Interviewer: The target is an archaeal addiction module toxin of the RelE/StbE family: MSRPLDSVRREYASTTEFERQFKKLTKKDRALRDRLLRKINQILSDPEIGEPKSHALRHIRGSHVDPYVIVYVFNGNTITFIYVDHHDATYKKAPYILAKYRL

The starting design is a 79-residue minibinder: NRKGLKPVFISDNKKLAKKYFRKYLANEGSVEDFVKEASEELEKIGNRLIYLGNSIHIVPEEEYEKVKKEVEEAYKASQ

The two are predicted to dock like this:
């Protein structure tokens, strides 16, 4: 694509908890790894695809990769991947992780 | 200073930042291995990678010295 560069500065990050969980879940499951990486790429390209949550979980969004969900924060310039696990476990931990990193 | 966010990828080139952030998450080697390989690939397309503290910047070659100075100053201020 020859479109002129998008010069708006972007930040992309993940938490230690996300990276640890990603490695744990994918260590011996290459198919799951591919599915998770495809979803991550979709989120990076269009961060609004994740379902927004209530105000108690501030700007958090979730996107499913059965049986897991990826939760992340999107605020226009920054995408931060927070956690990945089964649905209930992820939403139980996400507020704690958000508070830990003041997100 | 965002503890536990390592590394933060920053670039005016959204496509490159997304590409290399994804490569970072998929990387199974050391961060140093990733940085070396990414830098070599980026140089082929006229870009440079700056890794300092907990940030990775990807910038065009012509902006490298300016941005490197800015990143180094910000890092010193955060010490």
């Amino acid at each position: 694509m020859s479109r002129p560069l998008d010069s708006v500065r972007r930040e992309y990050a993940s938490t230690t908890e996300f990276e640890r969980q990603f490695k744990k879940l994918t260590k011996k499951d290459r198919a799951l790894r591919d599915r998770l990486l495809r979803k991550i790429n979709q989120i990076l390209s269009d961060p609004e695809i994740g379902e927004p949550k209530s105000h108690a979980l501030r700007h958090i969004r979730g996107s499913h990769v059965d049986p897991y969900v990826i939760v992340y924060v999107f605020n226009g310039n920054t995408i931060t991947f927070i956690y990945v696990d089964h649905h209930d476990a992820t939403y139980k931990k996400a507020p704690y992780i958000l508070a830990k990193y003041r997100l | 200073n965002r503890k536990g966010l390592k590394p933060v990828f920053i670039s005016d080139n959204k496509k490159l930042a997304k590409k290399y952030f994804r490569k970072y998450l998929a990387n199974e080697g050391s961060v140093e291995d990733f940085v070396k390989e990414a830098s070599e690939e980026l140089e082929k397309i006229g870009n440079r990678l700056i890794y300092l503290g907990n940030s990775i910047h990807i910038v065009p070659e012509e902006e490298y010295e300016k941005v490197k100075k800015e990143v180094e100053e910000a890092y010193k201020a955060s010490q």

Where do they meet?

Designer: The binder's first strand pairs with the target strand around Arg10 and Tyr12, while its first helix lies across target Tyr12, Phe18, Ile40, Leu44 and Phe81. Every structure and outcome here reflects a computed view of that interface, not a laboratory measurement.

Interviewer: The start is our incumbent, the design to beat. What does the binder mutation F21T do?

Designer: It is predicted to diminish binding. Binder Phe21 rests against target Tyr12, Ala13, Leu44 and Phe81. Threonine reaches only Tyr12 and Leu44, probably leaving this hydrophobic patch underfilled.

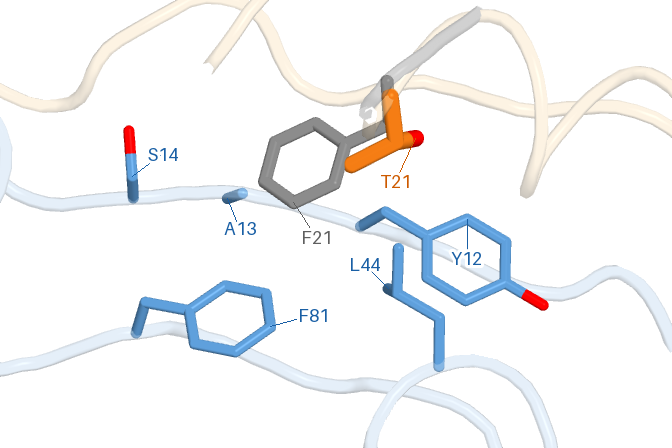
F21T, with the old side chain gray, the new one orange, and target Tyr12, Ala13, Leu44 and Phe81 blue. Here and below, any dashes link polar atoms that lie close in one sampled model; the text counts only contacts that most of the models share.

Interviewer: What about R2N, in the opening loop?

Designer: Predicted binding is essentially unchanged. Asparagine gives up the salt bridge to target Glu11 and finds no lasting partner, suggesting that the bridge contributes little.

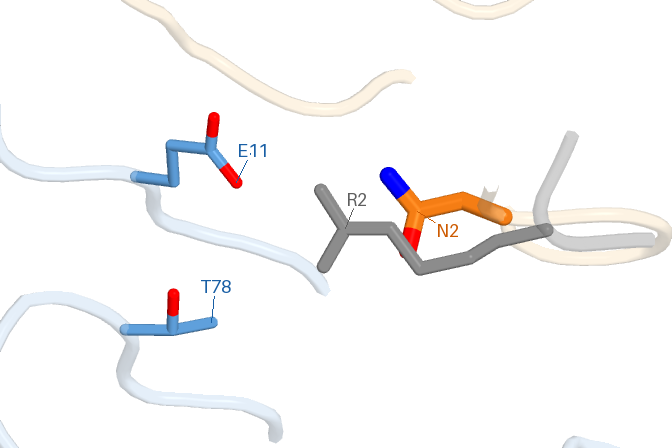
R2N beside target Glu11 and Thr78.

Interviewer: And L25N with E28Y?

Designer: The pair is computed to be highly unfavorable. In the incumbent, helix residue Leu25 contacts target Phe18, Glu19 and Ile40, and loop residue Glu28 pairs with target Arg30 and Arg33. Losing either hydrophobic packing or charge could matter, but the variant cannot be placed reliably on the target.

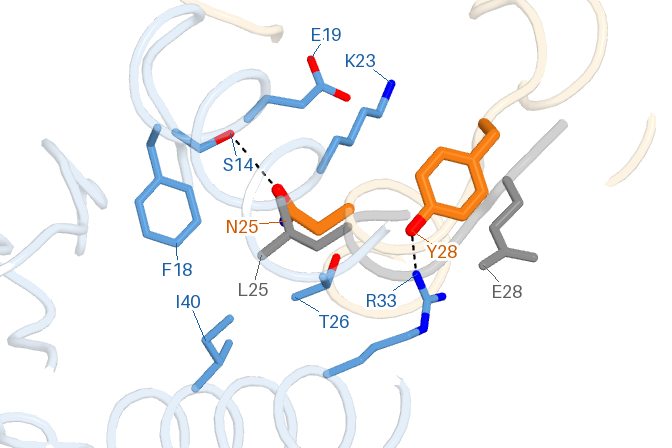
L25N and E28Y with target Phe18, Glu19, Arg33 and Ile40.

Interviewer: How do N13F and K18G fare?

Designer: They are predicted to impair binding severely, leaving the binder's position uncertain. Its loop residue Asn13 only grazes target Asp6, whereas Lys18 lies against target Tyr12 and Leu44. Glycine removes that side chain and may loosen the helix, though either mutation could be responsible.

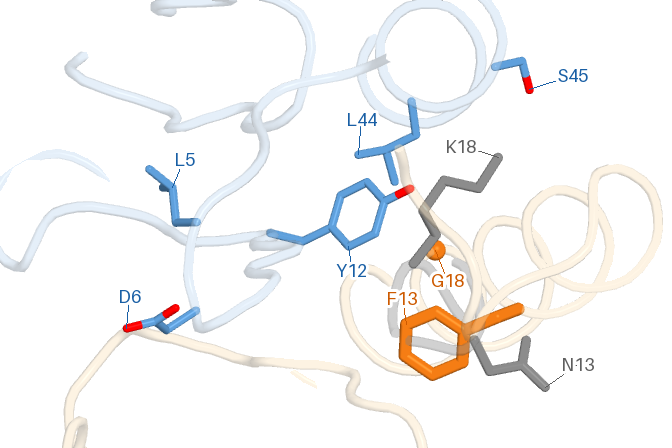
K18G and N13F with target Asp6, Tyr12 and Leu44.

Interviewer: What of D12G with N13W?

Designer: This variant is predicted to diminish binding greatly, with no trustworthy arrangement to inspect. Glycine cannot keep binder Asp12's salt bridge to target Arg9. Flexibility beside a bulky tryptophan might also disturb the loop joining strand to helix.

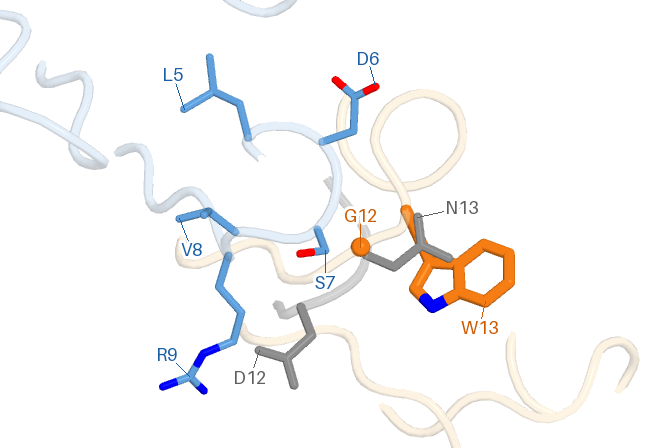
D12G and N13W near target Asp6 and Arg9.

Interviewer: And R2L?

Designer: It is computed to be neutral. Leucine loses the bridge to target Glu11 and merely brushes target Tyr101. As with asparagine, the charge seems dispensable.

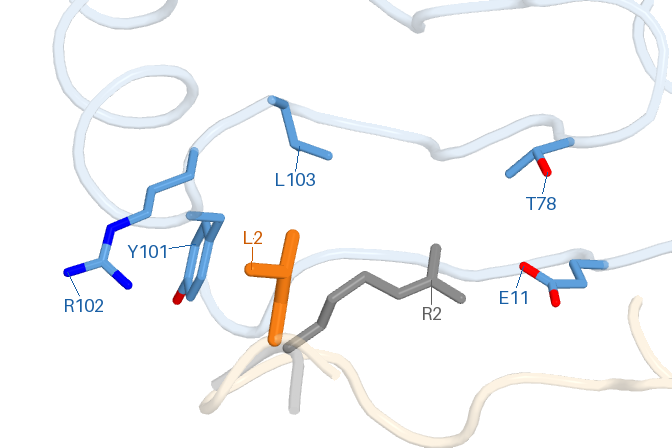
R2L with target Glu11 and Tyr101.

Interviewer: What happens with P7A and F9W, in the strand?

Designer: They are predicted to improve binding, and this variant becomes the incumbent. Binder Ala7, like proline, skims target Tyr12 and Ala13, and now Ser14 too. Binder Trp9 keeps the backbone hydrogen bond to target Tyr12 but loses phenylalanine's packing there. These contacts don't explain the gain. Replacing proline frees a backbone NH and may suit the strand, but neither mutation is isolated.

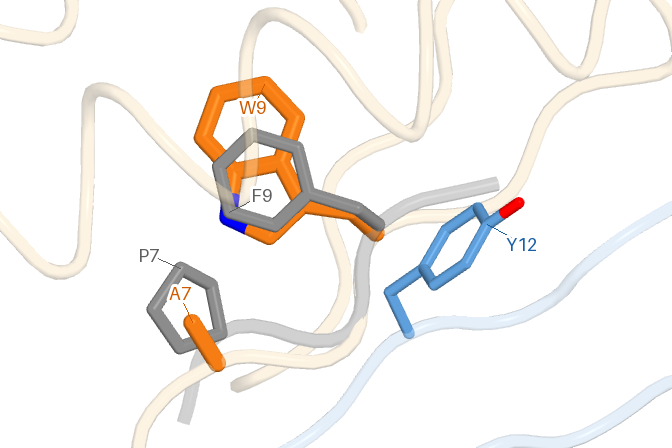
P7A and F9W beside target Tyr12.

Interviewer: On that background, what do I10V and D12T do?

Designer: Predicted binding stays level, so neither is kept. Binder Ile10 leans on target Arg9 and Glu11, while the shorter valine only grazes Arg9 and Arg10. Threonine drops the salt bridge to target Arg9, which appears nonessential.

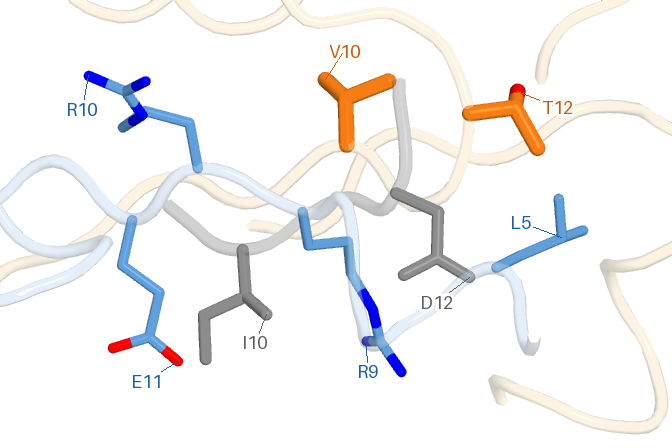
I10V and D12T with target Arg9, Arg10 and Glu11.

Interviewer: How about W9F with K18F?

Designer: That is computed to be unfavorable. Binder Phe9 regains packing against target Tyr12, but position 18 loses it. Phe18 touches target Leu44 and Ser45, yet cannot make lysine's hydrogen bond to Ser45, a possible cost at this polar edge.

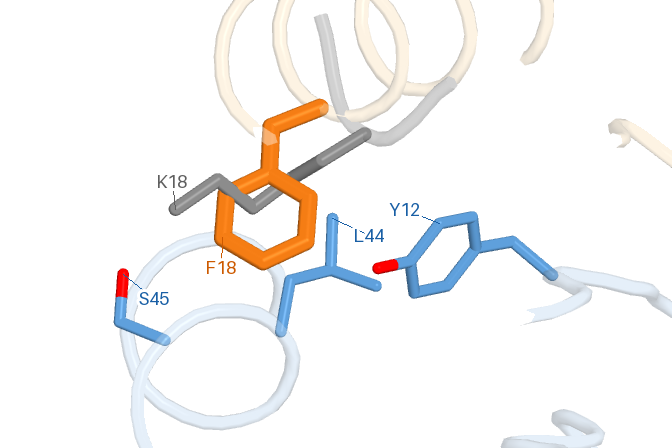
K18F with target Tyr12, Leu44 and Ser45.

Interviewer: And R2K with D12L?

Designer: There is little predicted change, and the incumbent stays. Binder Lys2 has no stable partner, and Leu12 just brushes target Leu5. The salt bridges to target Glu11 and Arg9 both disappear, perhaps cheaply because water competes well for exposed charges.

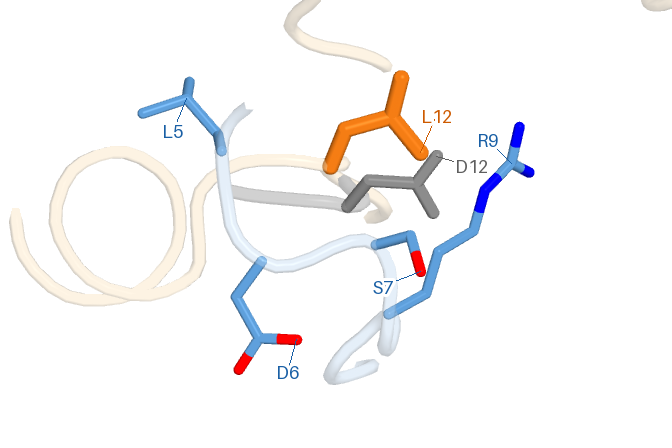
D12L near target Leu5 and Arg9.

Interviewer: What about W9F with N27S?

Designer: The pair is computed to be neutral and is not carried forward. Binder Phe9 retains the backbone bond to target Tyr12. Loop residue Ser27 gains a backbone hydrogen bond to target Lys23, where asparagine has no lasting contact, without evident benefit.

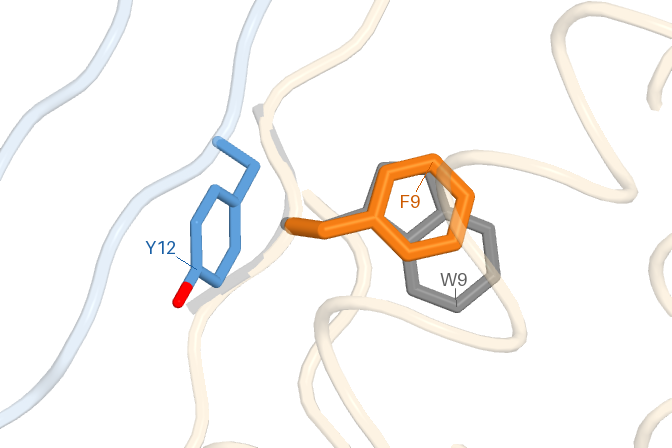
W9F beside target Tyr12.

Interviewer: And G4E with K18F?

Designer: They are predicted to impair binding. Binder Gly4's backbone hydrogen bonds to target Thr16 and Tyr101 give way to glutamate resting against Tyr101. Phe18 keeps contact with target Tyr12 and Leu44 but again lacks the hydrogen bond to Ser45. Binder Ser11 also loses its backbone pairing with target Arg10. Suspicion falls on K18F, although it never appears alone.

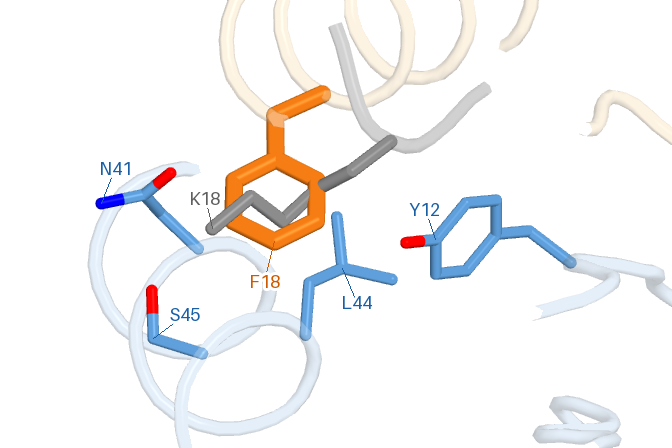
K18F with target Tyr12, Asn41, Leu44 and Ser45.

Interviewer: How do L5Q and F21I compare?

Designer: They are predicted to diminish binding. Binder position 5 trades packing against target Thr15 for backbone hydrogen bonds to Thr16 and Tyr101, and the binder shifts. Ile21, like threonine, misses target Ala13 and Phe81. That suggests hydrophobicity without phenylalanine's reach is insufficient, though L5Q may contribute.

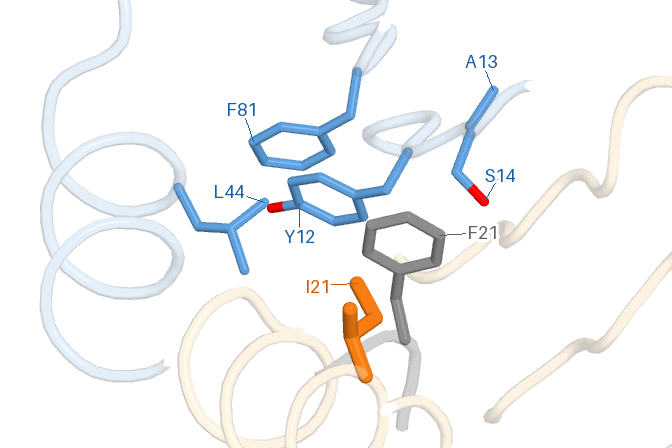
F21I with target Tyr12, Ala13, Leu44 and Phe81.

Interviewer: What does W9F do with R22L?

Designer: This variant is predicted to boost binding and becomes the incumbent. On the binder helix, Arg22 contacts only target Asn41, whereas leucine also reaches Ile40 and Leu44. Binder Phe9 settles against target Tyr12, while Lys18 leaves that ring and hydrogen-bonds to target Asn41. Since W9F brings no gain in its other pairings, leucine's hydrophobic coverage is the likelier explanation, though it is not tested alone.

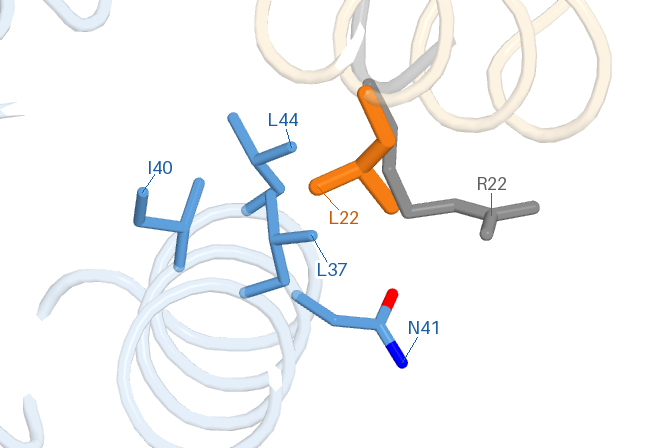
R22L with target Leu37, Ile40, Asn41 and Leu44.

Interviewer: And A17L?

Designer: It is computed to be favorable and joins the incumbent. On the same helix, alanine touches only target Tyr12, while leucine spans Tyr12 and Arg10, plausibly filling space beside the ring. Elsewhere, binder Lys6 gains contact with target Thr15 and Thr16, and binder Glu28 forms a salt bridge to target Arg30.

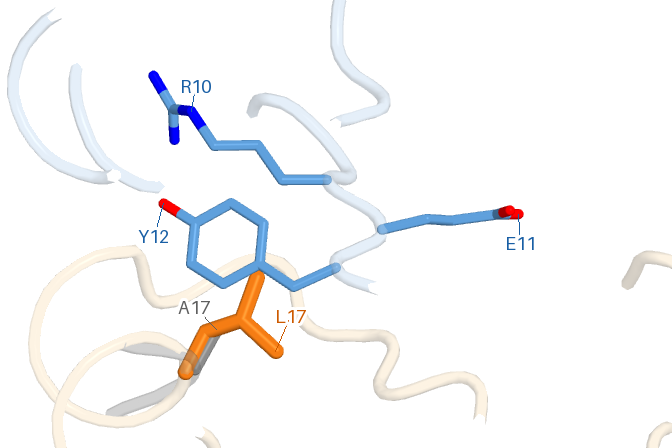
A17L with target Arg10, Glu11 and Tyr12.

Interviewer: What about I10H with S11D?

Designer: They are predicted to impair binding. Binder His10 hydrogen-bonds to target Arg9 but loses isoleucine's contact with Glu11. Binder Asp11 loses serine's backbone bond to target Arg10. Aspartate generally suits strands poorly, so the pairing may fray, but the two effects cannot be separated.

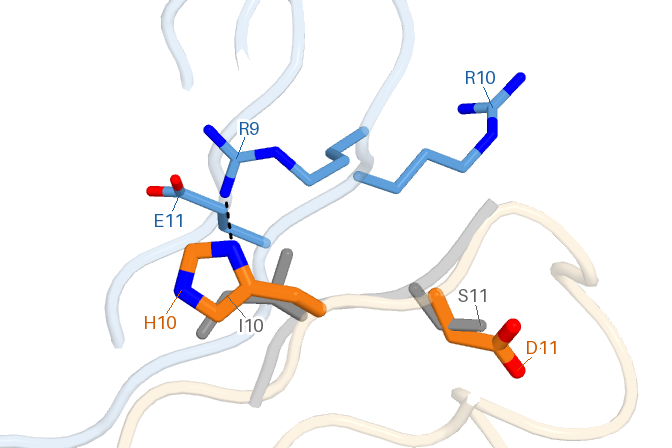
I10H and S11D with target Arg9, Arg10 and Glu11.

Interviewer: Which design ranks best overall?

Designer: The one carrying P7A, A17L and R22L, with position 9 back to phenylalanine. It is predicted to improve binding greatly over the start, and its interface is modelled with confidence: NRKGLKAVFISDNKKLLKKYFLKYLANEGSVEDFVKEASEELEKIGNRLIYLGNSIHIVPEEEYEKVKKEVEEAYKASQ

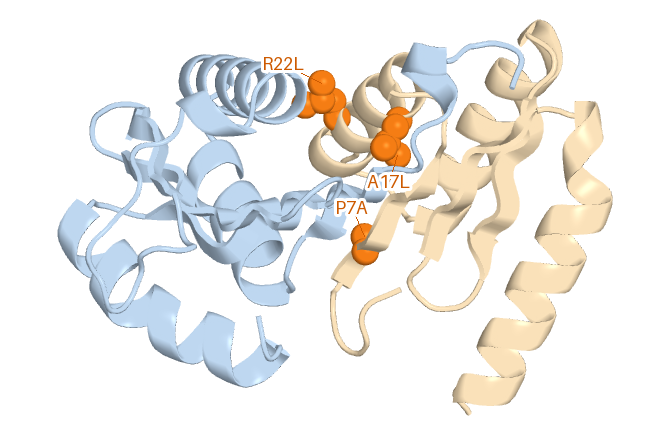
The final complex, with the target pale blue, the binder pale orange, and side chains that differ from the start as orange spheres.

Interviewer: So what does this target want from a binder?

Designer: The predictions favor a well-paired strand beside a helix with a broad hydrophobic face. In the strand, binder Lys6 and Ala7 bond through the backbone to target Ser14, Phe9 to target Tyr12, and Ser11 to target Arg10. Proline at 7 and aspartate at 11 therefore look best avoided.

On the helix, they favor phenylalanine at 21 to reach target Ala13 and Phe81, leucine at 17 over target Tyr12, and leucines at 22 and 25 around target Ile40. Binder Lys18 seems to suit the rim, lying along target Leu44 while hydrogen-bonding to Asn41 and Ser45.

The salt bridges from binder positions 2 and 12 appear optional. The predictions disfavor smaller side chains at 21 and variants with glycine or phenylalanine at 18. The steepest predicted losses come from replacing binder Leu25 and Glu28 together, or from combining a bulky aromatic at 13 with glycine at 12 or 18.